The target is a lipid/polyisoprenoid-binding YceI-like domain-containing protein from Streptomyces.

Target sequence: MAVFGNTVEFKPGTGTYTIDPAQSTVRFRIRNFFGLAVVRGTFAVSGGELVVGDPAESSTVEAVVSAASIDTGNEKRDAHVREAGFLDVATHTEMHFRGERVEAGDGAYLVHGRLTVRGISKPAALTLDAVSGDERRLVCHAVTTVDRYAFGVTKGKGSMGRHLTLDLDVVAERR

Starting minibinder sequence: MRELTPEERKELEADMALLGIDPANFSEPALVYLYEGIKRAINGEIDSEDEEIEAEIREKLAQ

Co-folded model of the target and the binder:
Amino acid sequence: MAVFGNTVEFKPGTGTYTIDPAQSTVRFRIRNFFGLAVVRGTFAVSGGELVVGDPAESSTVEAVVSAASIDTGNEKRDAHVREAGFLDVATHTEMHFRGERVEAGDGAYLVHGRLTVRGISKPAALTLDAVSGDERRLVCHAVTTVDRYAFGVTKGKGSMGRHLTLDLDVVAERR
Amino acid sequence: MRELTPEERKELEADMALLGIDPANFSEPALVYLYEGIKRAINGEIDSEDEEIEAEIREKLAQ
């Protein structure tokens, strides 16, 4: 994966870009059984919008993720994750990230915002470490770590890890 | 040889079911190791090392 700022020649055009759900995905990893297993999974992106400003720090993002779309490759596990004791997808169908402030860093942008999971909103930051594309299209990669306990997802203490590492691959097309 | 009590087994099996893992695929020593490891992990304690049991567990968890 190319690091953000990997091309000083690429600067996305200002404007509004609509997230393409079919080309975007959220990947996560979690350590289970005190590190004896690593579970990998995905969530589908439902949609969203990136507004690229000038300067880039004025940019905003909204992203919507389907909670029910969890896929870890294990159907019984995925069913349990959808239940009221975990994500409670019948009540909370979507997870949201709203990026409110962008901060330029060394080789990356830090996108500060709020993450909503299970109807609980908490401050969160994404490290945007790769941006590419052309005049019509953006391709972005971001990473973050999520503390599931902060969102009330507390089952499986000791057996399921507390922190998830997320990789977000987003493709957005100019409106 | 340490075996899980019925209550300990019920606790472990509930966690394994949550994670979609079939306890029938594990030997009793592996189940005991998992149970005791979970209790230590909850308390933030350092785990003992048993490379043979851990290797078995890693293999079964990868299935």

All structures and binding changes here are computed predictions, not laboratory measurements.

## Variant 1: I38Q

Problem: Is I38Q bad news for the binder's predicted binding?

Solution: Yes, it is, and the starting design remains the reference, the best design so far. I38, in the binder's second helix, packs against target F33, G158 and S159. With glutamine, no reliable binding arrangement emerges, suggesting that a polar amide suits this hydrophobic contact poorly.

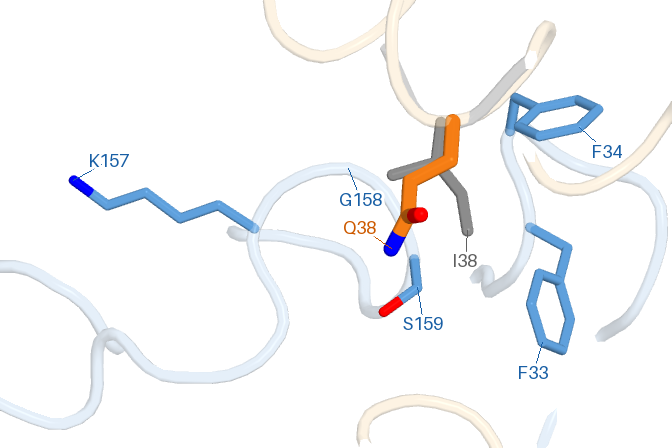
I38Q laid onto the reference pose near target F33, F34 and K157 to S159, with the old side chain gray, the new one orange and target residues blue. Each close-up shows one of several predicted models, with close polar atoms joined by dashes; the description keeps to bonds found in a majority of the models.

## Variant 2: L19F and A41D

Problem: Would L19F with A41D hurt the binder's grip on the target?

Solution: Yes, the pair is predicted to weaken binding. In the reference, first-helix L19 touches target F33, S159 and M160 and makes a backbone hydrogen bond to R77, while second-helix A41 rests on target F34 and G158. The variant cannot be placed confidently. Burying aspartate's charge may be costly, but neither replacement is tested alone.

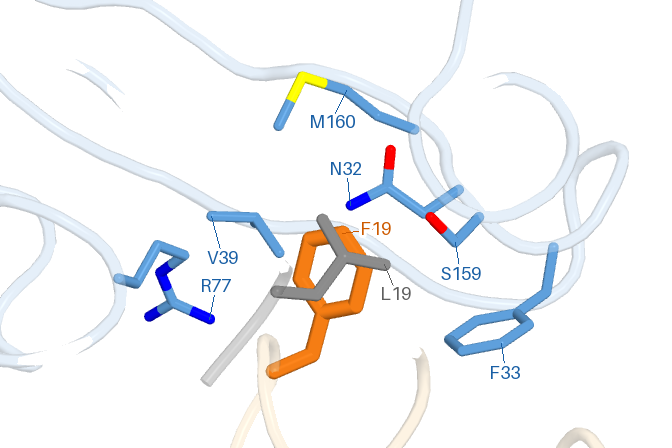
L19F with target N32, F33, V39, R77, S159 and M160.

## Variant 3: I57L

Problem: How does predicted binding shift, if at all, with I57L?

Solution: It hardly shifts, so the reference stands. In the third helix, isoleucine touches target L36, and leucine reaches F34 as well. The binder repositions, gaining first-helix contacts with target N32 and F33 but losing those with H80, F86 and K155. These changes may cancel out.

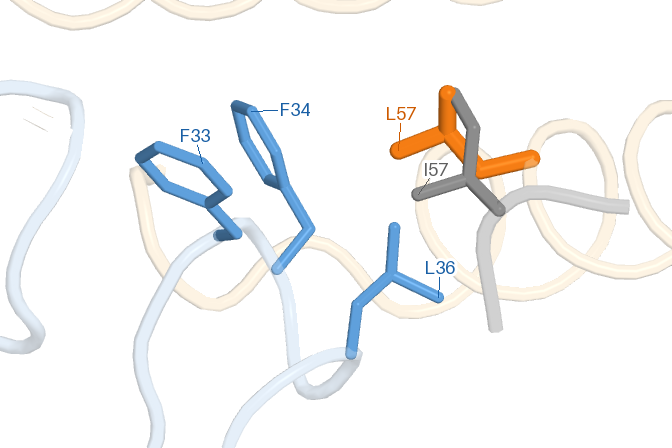
I57L with target F33, F34 and L36, the old binder laid onto the new pose.

## Variant 4: L18I

Problem: Could L18I boost the binder's affinity?

Solution: No, predicted binding stays about level, and L18 remains. This first-helix position keeps its contact with target F86 and trades K155 for M160, while binder L19 loses target S159. Either hydrophobic isomer seems to serve.

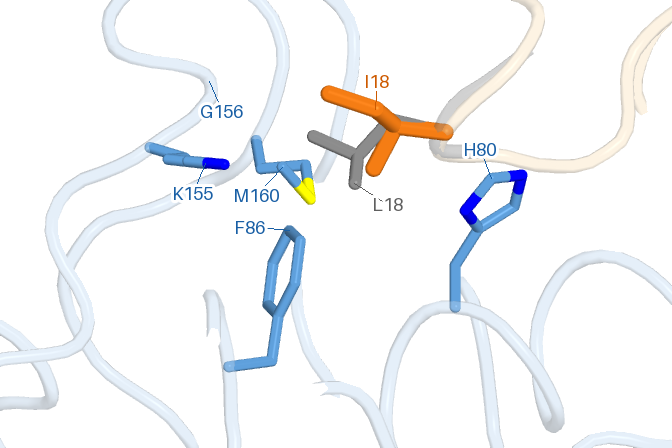
L18I with target H80, F86, K155, G156 and M160.

## Variant 5: L19W

Problem: How does L19W affect the thermodynamic favourability of binding?

Solution: It goes up in the prediction, and this variant becomes the reference. Tryptophan keeps leucine's contacts with target F33 and M160, gives up S159, and packs against N32, V39 and R77. The binder shifts: L18 now makes the backbone hydrogen bond to target R77, and D15 and M16 reach target F33, though some contacts with H80 and F86 go. The broad indole ring probably fills this largely hydrophobic site more fully.

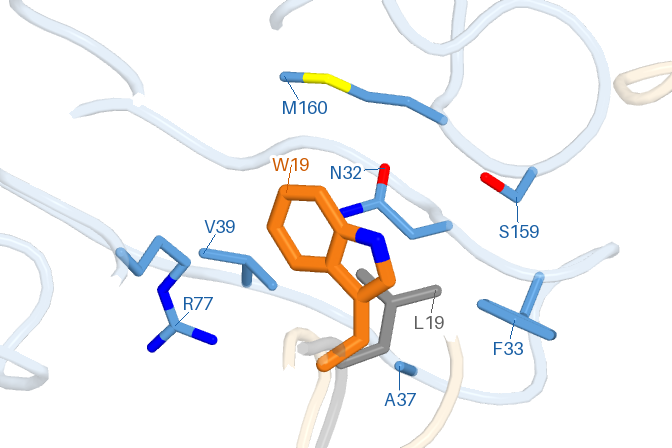
L19W with target N32, F33, V39, R77 and M160, the old binder laid onto the new pose.

## Variant 6: I46T

Problem: Does I46T spell trouble for binding?

Solution: Yes, predicted binding falls, so I46 stays. This loop isoleucine packs against target F34, whereas threonine finds no lasting partner, and binder I38 also loses F34. Binder S48 gains hydrogen bonds to the target's backbone, but these apparently cannot make up for the lost hydrophobic cover.

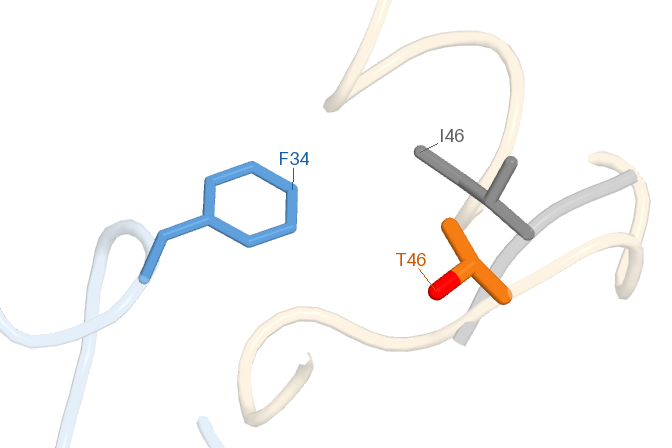
I46T beside target F34.

## Variant 7: A41G and E49F

Problem: Would A41G with E49F loosen the binder's hold?

Solution: Yes, binding is predicted to weaken greatly, with no dependable pose. In the reference, A41 touches target G158. Binder loop residue E49 lies along target G161 to H163, hydrogen bonding to the backbone of R162 and H163 and to the H163 side chain. Phenylalanine cannot supply those bonds, and glycine may destabilize the helix, so either could contribute.

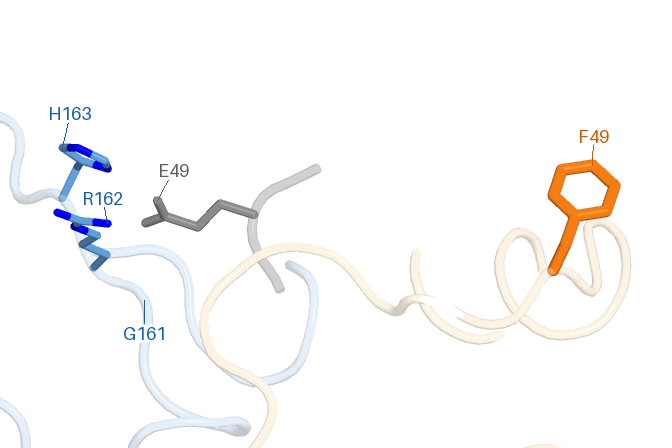
E49F laid onto the reference pose beside target G161, R162 and H163.

## Variant 8: R58K

Problem: Which way, if any, does R58K move binding?

Solution: Predicted binding barely moves, and R58 is retained. This third-helix arginine sits near target R31, another positive charge. Lysine adds packing against target G35 and L36 but preserves the like-charge pairing, which may be why little changes.

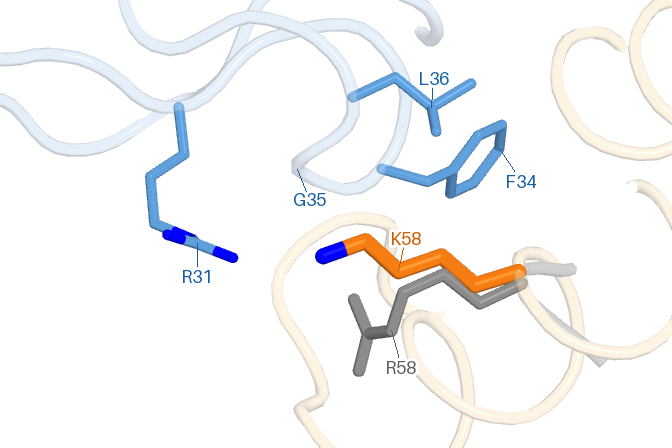
R58K with target R31, F34, G35 and L36.

## Variant 9: M16Q and E49V

Problem: Could M16Q with E49V raise affinity?

Solution: No, predicted binding drops sharply, and the complex cannot be modelled with confidence. Glutamine puts a polar group where first-helix M16 meets target F33, and valine cannot form E49's hydrogen bonds to target R162 and H163. Both variants lacking E49 fare very poorly, which suggests it matters, although each carries another replacement.

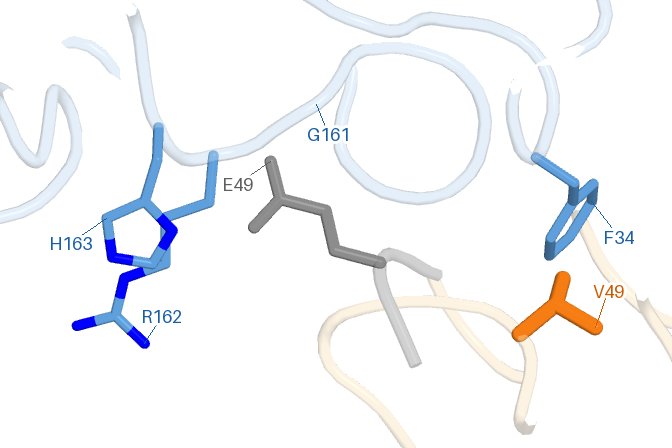
E49V laid onto the reference pose near target F34, G161, R162 and H163.

## Variant 10: D15G

Problem: What does D15G do to the favourability of binding?

Solution: It goes down in the model, so D15 stays. This first-helix aspartate packs against target F33 and hydrogen bonds to S159. Glycine only grazes F33. The missing bond and a more flexible helix are both plausible costs.

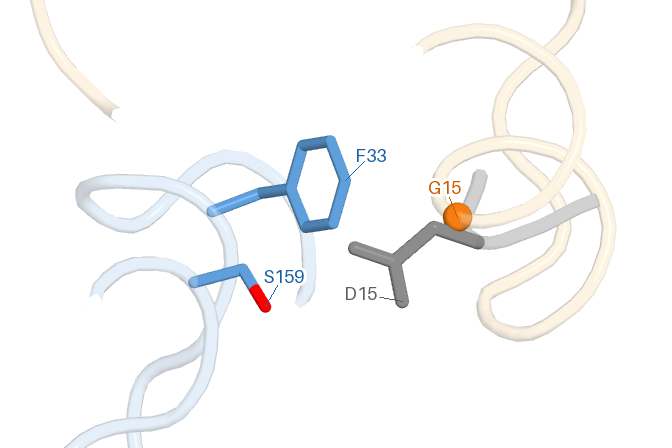
D15G with target F33 and S159.

## Variant 11: L61F

Problem: Is L61F bad news for binding?

Solution: Yes, the prediction worsens, and the reference holds. L61, near the end of the third helix, packs against target L36, but phenylalanine makes no consistent contact. Binder I57 picks up L36 and I42 reaches target G158, while binder L18 loses target R77. The ring may fit this spot less well than leucine.

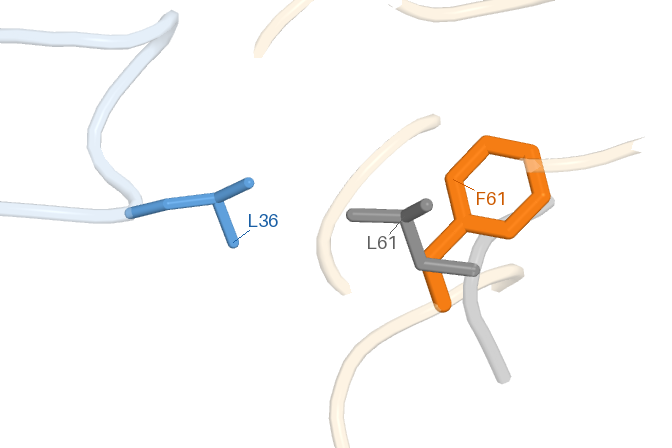
L61F beside target L36.

## Variant 12: L18R

Problem: Would L18R hurt the binder's grip?

Solution: No, binding is expected to hold roughly steady, and the reference is unchanged. Leucine touches target R77 and H80 and makes a backbone hydrogen bond to R77, while arginine has no stable contact. Binder W19 loses R77 but gains target A37 and a hydrogen bond to S159, perhaps compensating. Position 18 appears tolerant.

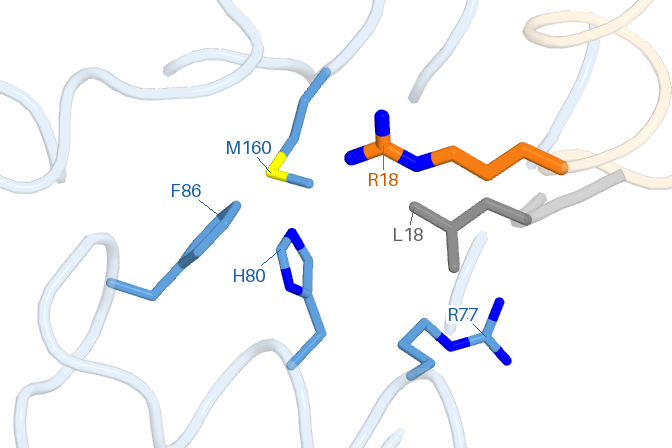
L18R with target R77, H80, F86 and M160.

## Variant 13: I42L

Problem: How does binding shift, if at all, with I42L?

Solution: It shifts downward in the prediction, so I42 remains. This second-helix isoleucine packs against target K157, whereas leucine meets G158 instead. Since both are hydrophobic and equal in size, the difference probably lies in their branching.

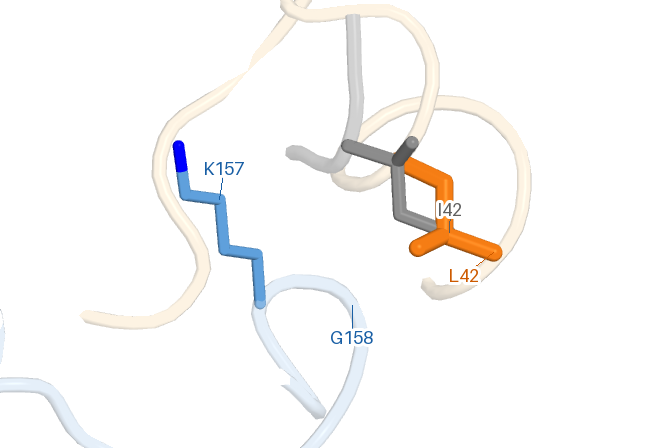
I42L with target K157 and G158.

## Variant 14: I57F

Problem: Could I57F strengthen binding?

Solution: Yes, predicted binding improves greatly, and this variant, carrying W19 and F57, becomes the reference. Both isoleucine and phenylalanine touch target F34, and binder R58 no longer sits close to target R31. The larger aromatic surface may pack better than isoleucine or leucine, but the contacts alone do not explain so large a gain.

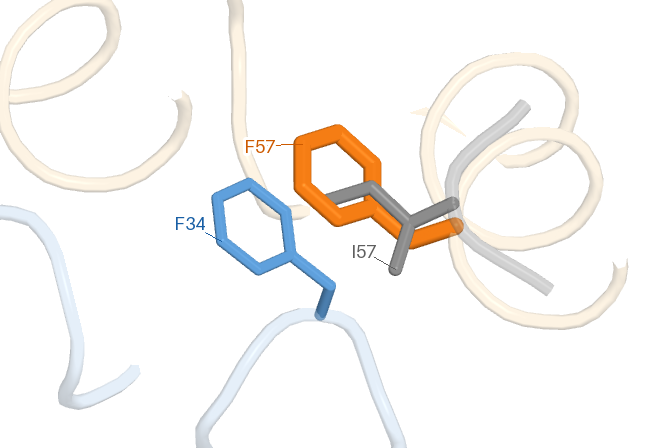
I57F beside target F34.

## Variant 15: I21A and G37L

Problem: How do I21A and G37L together affect the favourability of binding?

Solution: It is predicted to rise, and both replacements join the reference. In the binder's first loop, A21 keeps isoleucine's contact with target F33 but drops target A37. In its second helix, L37 packs against target F34, which glycine hardly reaches, though binder I38 loses F34 and S159. Binder W19 trades target V39 for V81, F86 and a backbone hydrogen bond to N32. Added hydrophobic cover or a better seated tryptophan could help, but neither replacement can be credited separately.

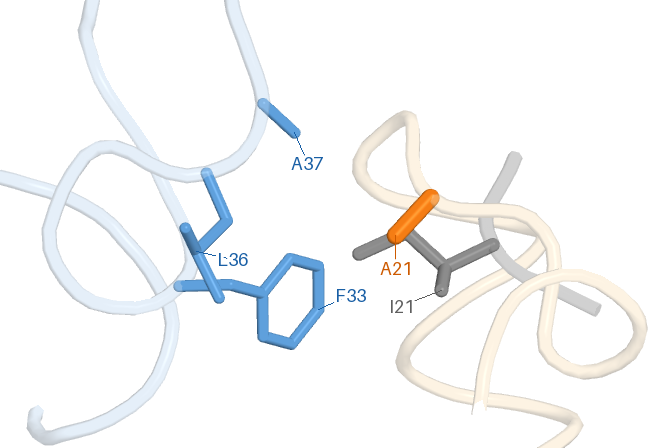
I21A with target F33, L36 and A37.

## Variant 16: P6A and I53D

Problem: Do P6A and I53D spell trouble for binding?

Solution: Yes, predicted binding declines, and neither is kept. Position 6, in the first helix, has no regular target contact as proline or alanine. Third-helix I53 packs against target F34, and aspartate loses that contact, while binder A41 loses target G158. I53D is the likelier cause, although it is not isolated.

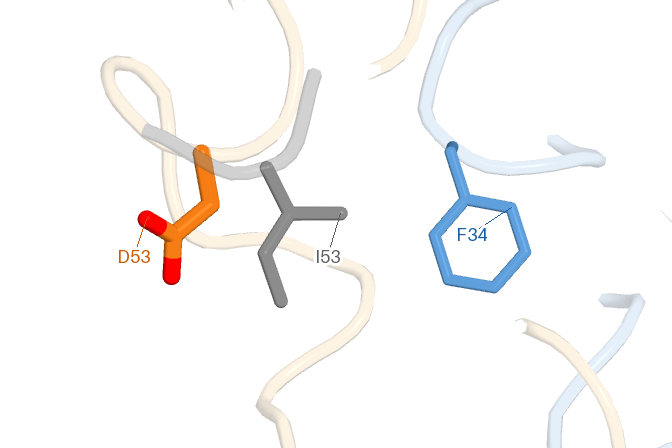
I53D beside target F34.

## Variant 17: M16L and R58F

Problem: Would M16L with R58F weaken the binder's hold?

Solution: Yes, modelled binding weakens, so the reference stands. Leucine preserves M16's contact with target F33. In this reference, R58 is again near target R31, but it also touches L36 and hydrogen bonds to the G35 backbone. Phenylalanine packs against G35 and L36, shedding both the like charge and the bond. Binder A41 loses target F34 and G158, and binder E54 loses G35. The missing bond may matter, though M16L could share responsibility.

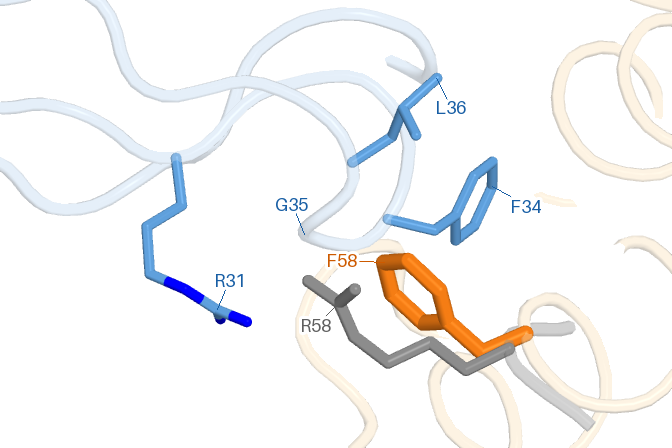
R58F with target R31, F34, G35 and L36.

## Variant 18: I46G and I53D

Problem: Which way, if any, does binding move with I46G and I53D?

Solution: It moves steeply downward in the prediction, and neither is adopted. Both isoleucines pack against target F34. Glycine loses the contact, aspartate puts a charge against the ring, and binder A41 loses target F34 and G158. Binder S48 gains hydrogen bonds to the backbone of target M160 and G161, but, as with I46T, these seem a poor exchange for hydrophobic packing.

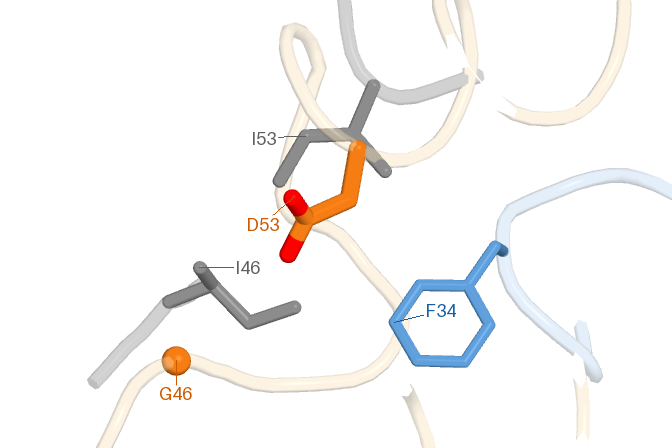
I46G and I53D beside target F34.

## What the predictions favor

The best design carries L19W, I21A, G37L and I57F. Its interface is confidently modelled, and its predicted binding is far better than the starting design's.

Final sequence: MRELTPEERKELEADMALWGADPANFSEPALVYLYELIKRAINGEIDSEDEEIEAEFREKLAQ

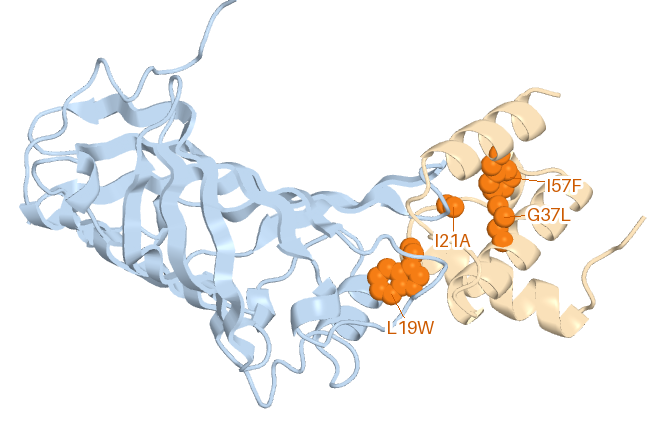
The final complex, with the target pale blue, the binder pale orange and side chains that differ from the start as orange spheres.

The predictions favor hydrophobic cover for the target's loop residues F33 and F34 and neighbouring L36. Binder M16, A21, L34 and I38 meet F33, binder L34, L37, A41, I46 and I53 surround F34, and binder F26, F57 and L61 lie against L36. Large aromatics are favored at binder positions 19, where tryptophan reaches target F33, R77, V81, F86 and M160, and 57. Shape also counts, with isoleucine preferred to leucine at 42 and leucine to phenylalanine at 61, while position 18 is forgiving.

Among the binder's polar contacts, the predictions favor keeping D15 for target S159 and probably E49 for R162 and H163. Binder E54 also forms a salt bridge with target R31, and R58 bonds to the G35 backbone. The changes to avoid are polar residues at 38 and 46, glycine at 15 and, on the evidence of paired replacements only, aspartate at 41 or 53 and hydrophobic residues at 49.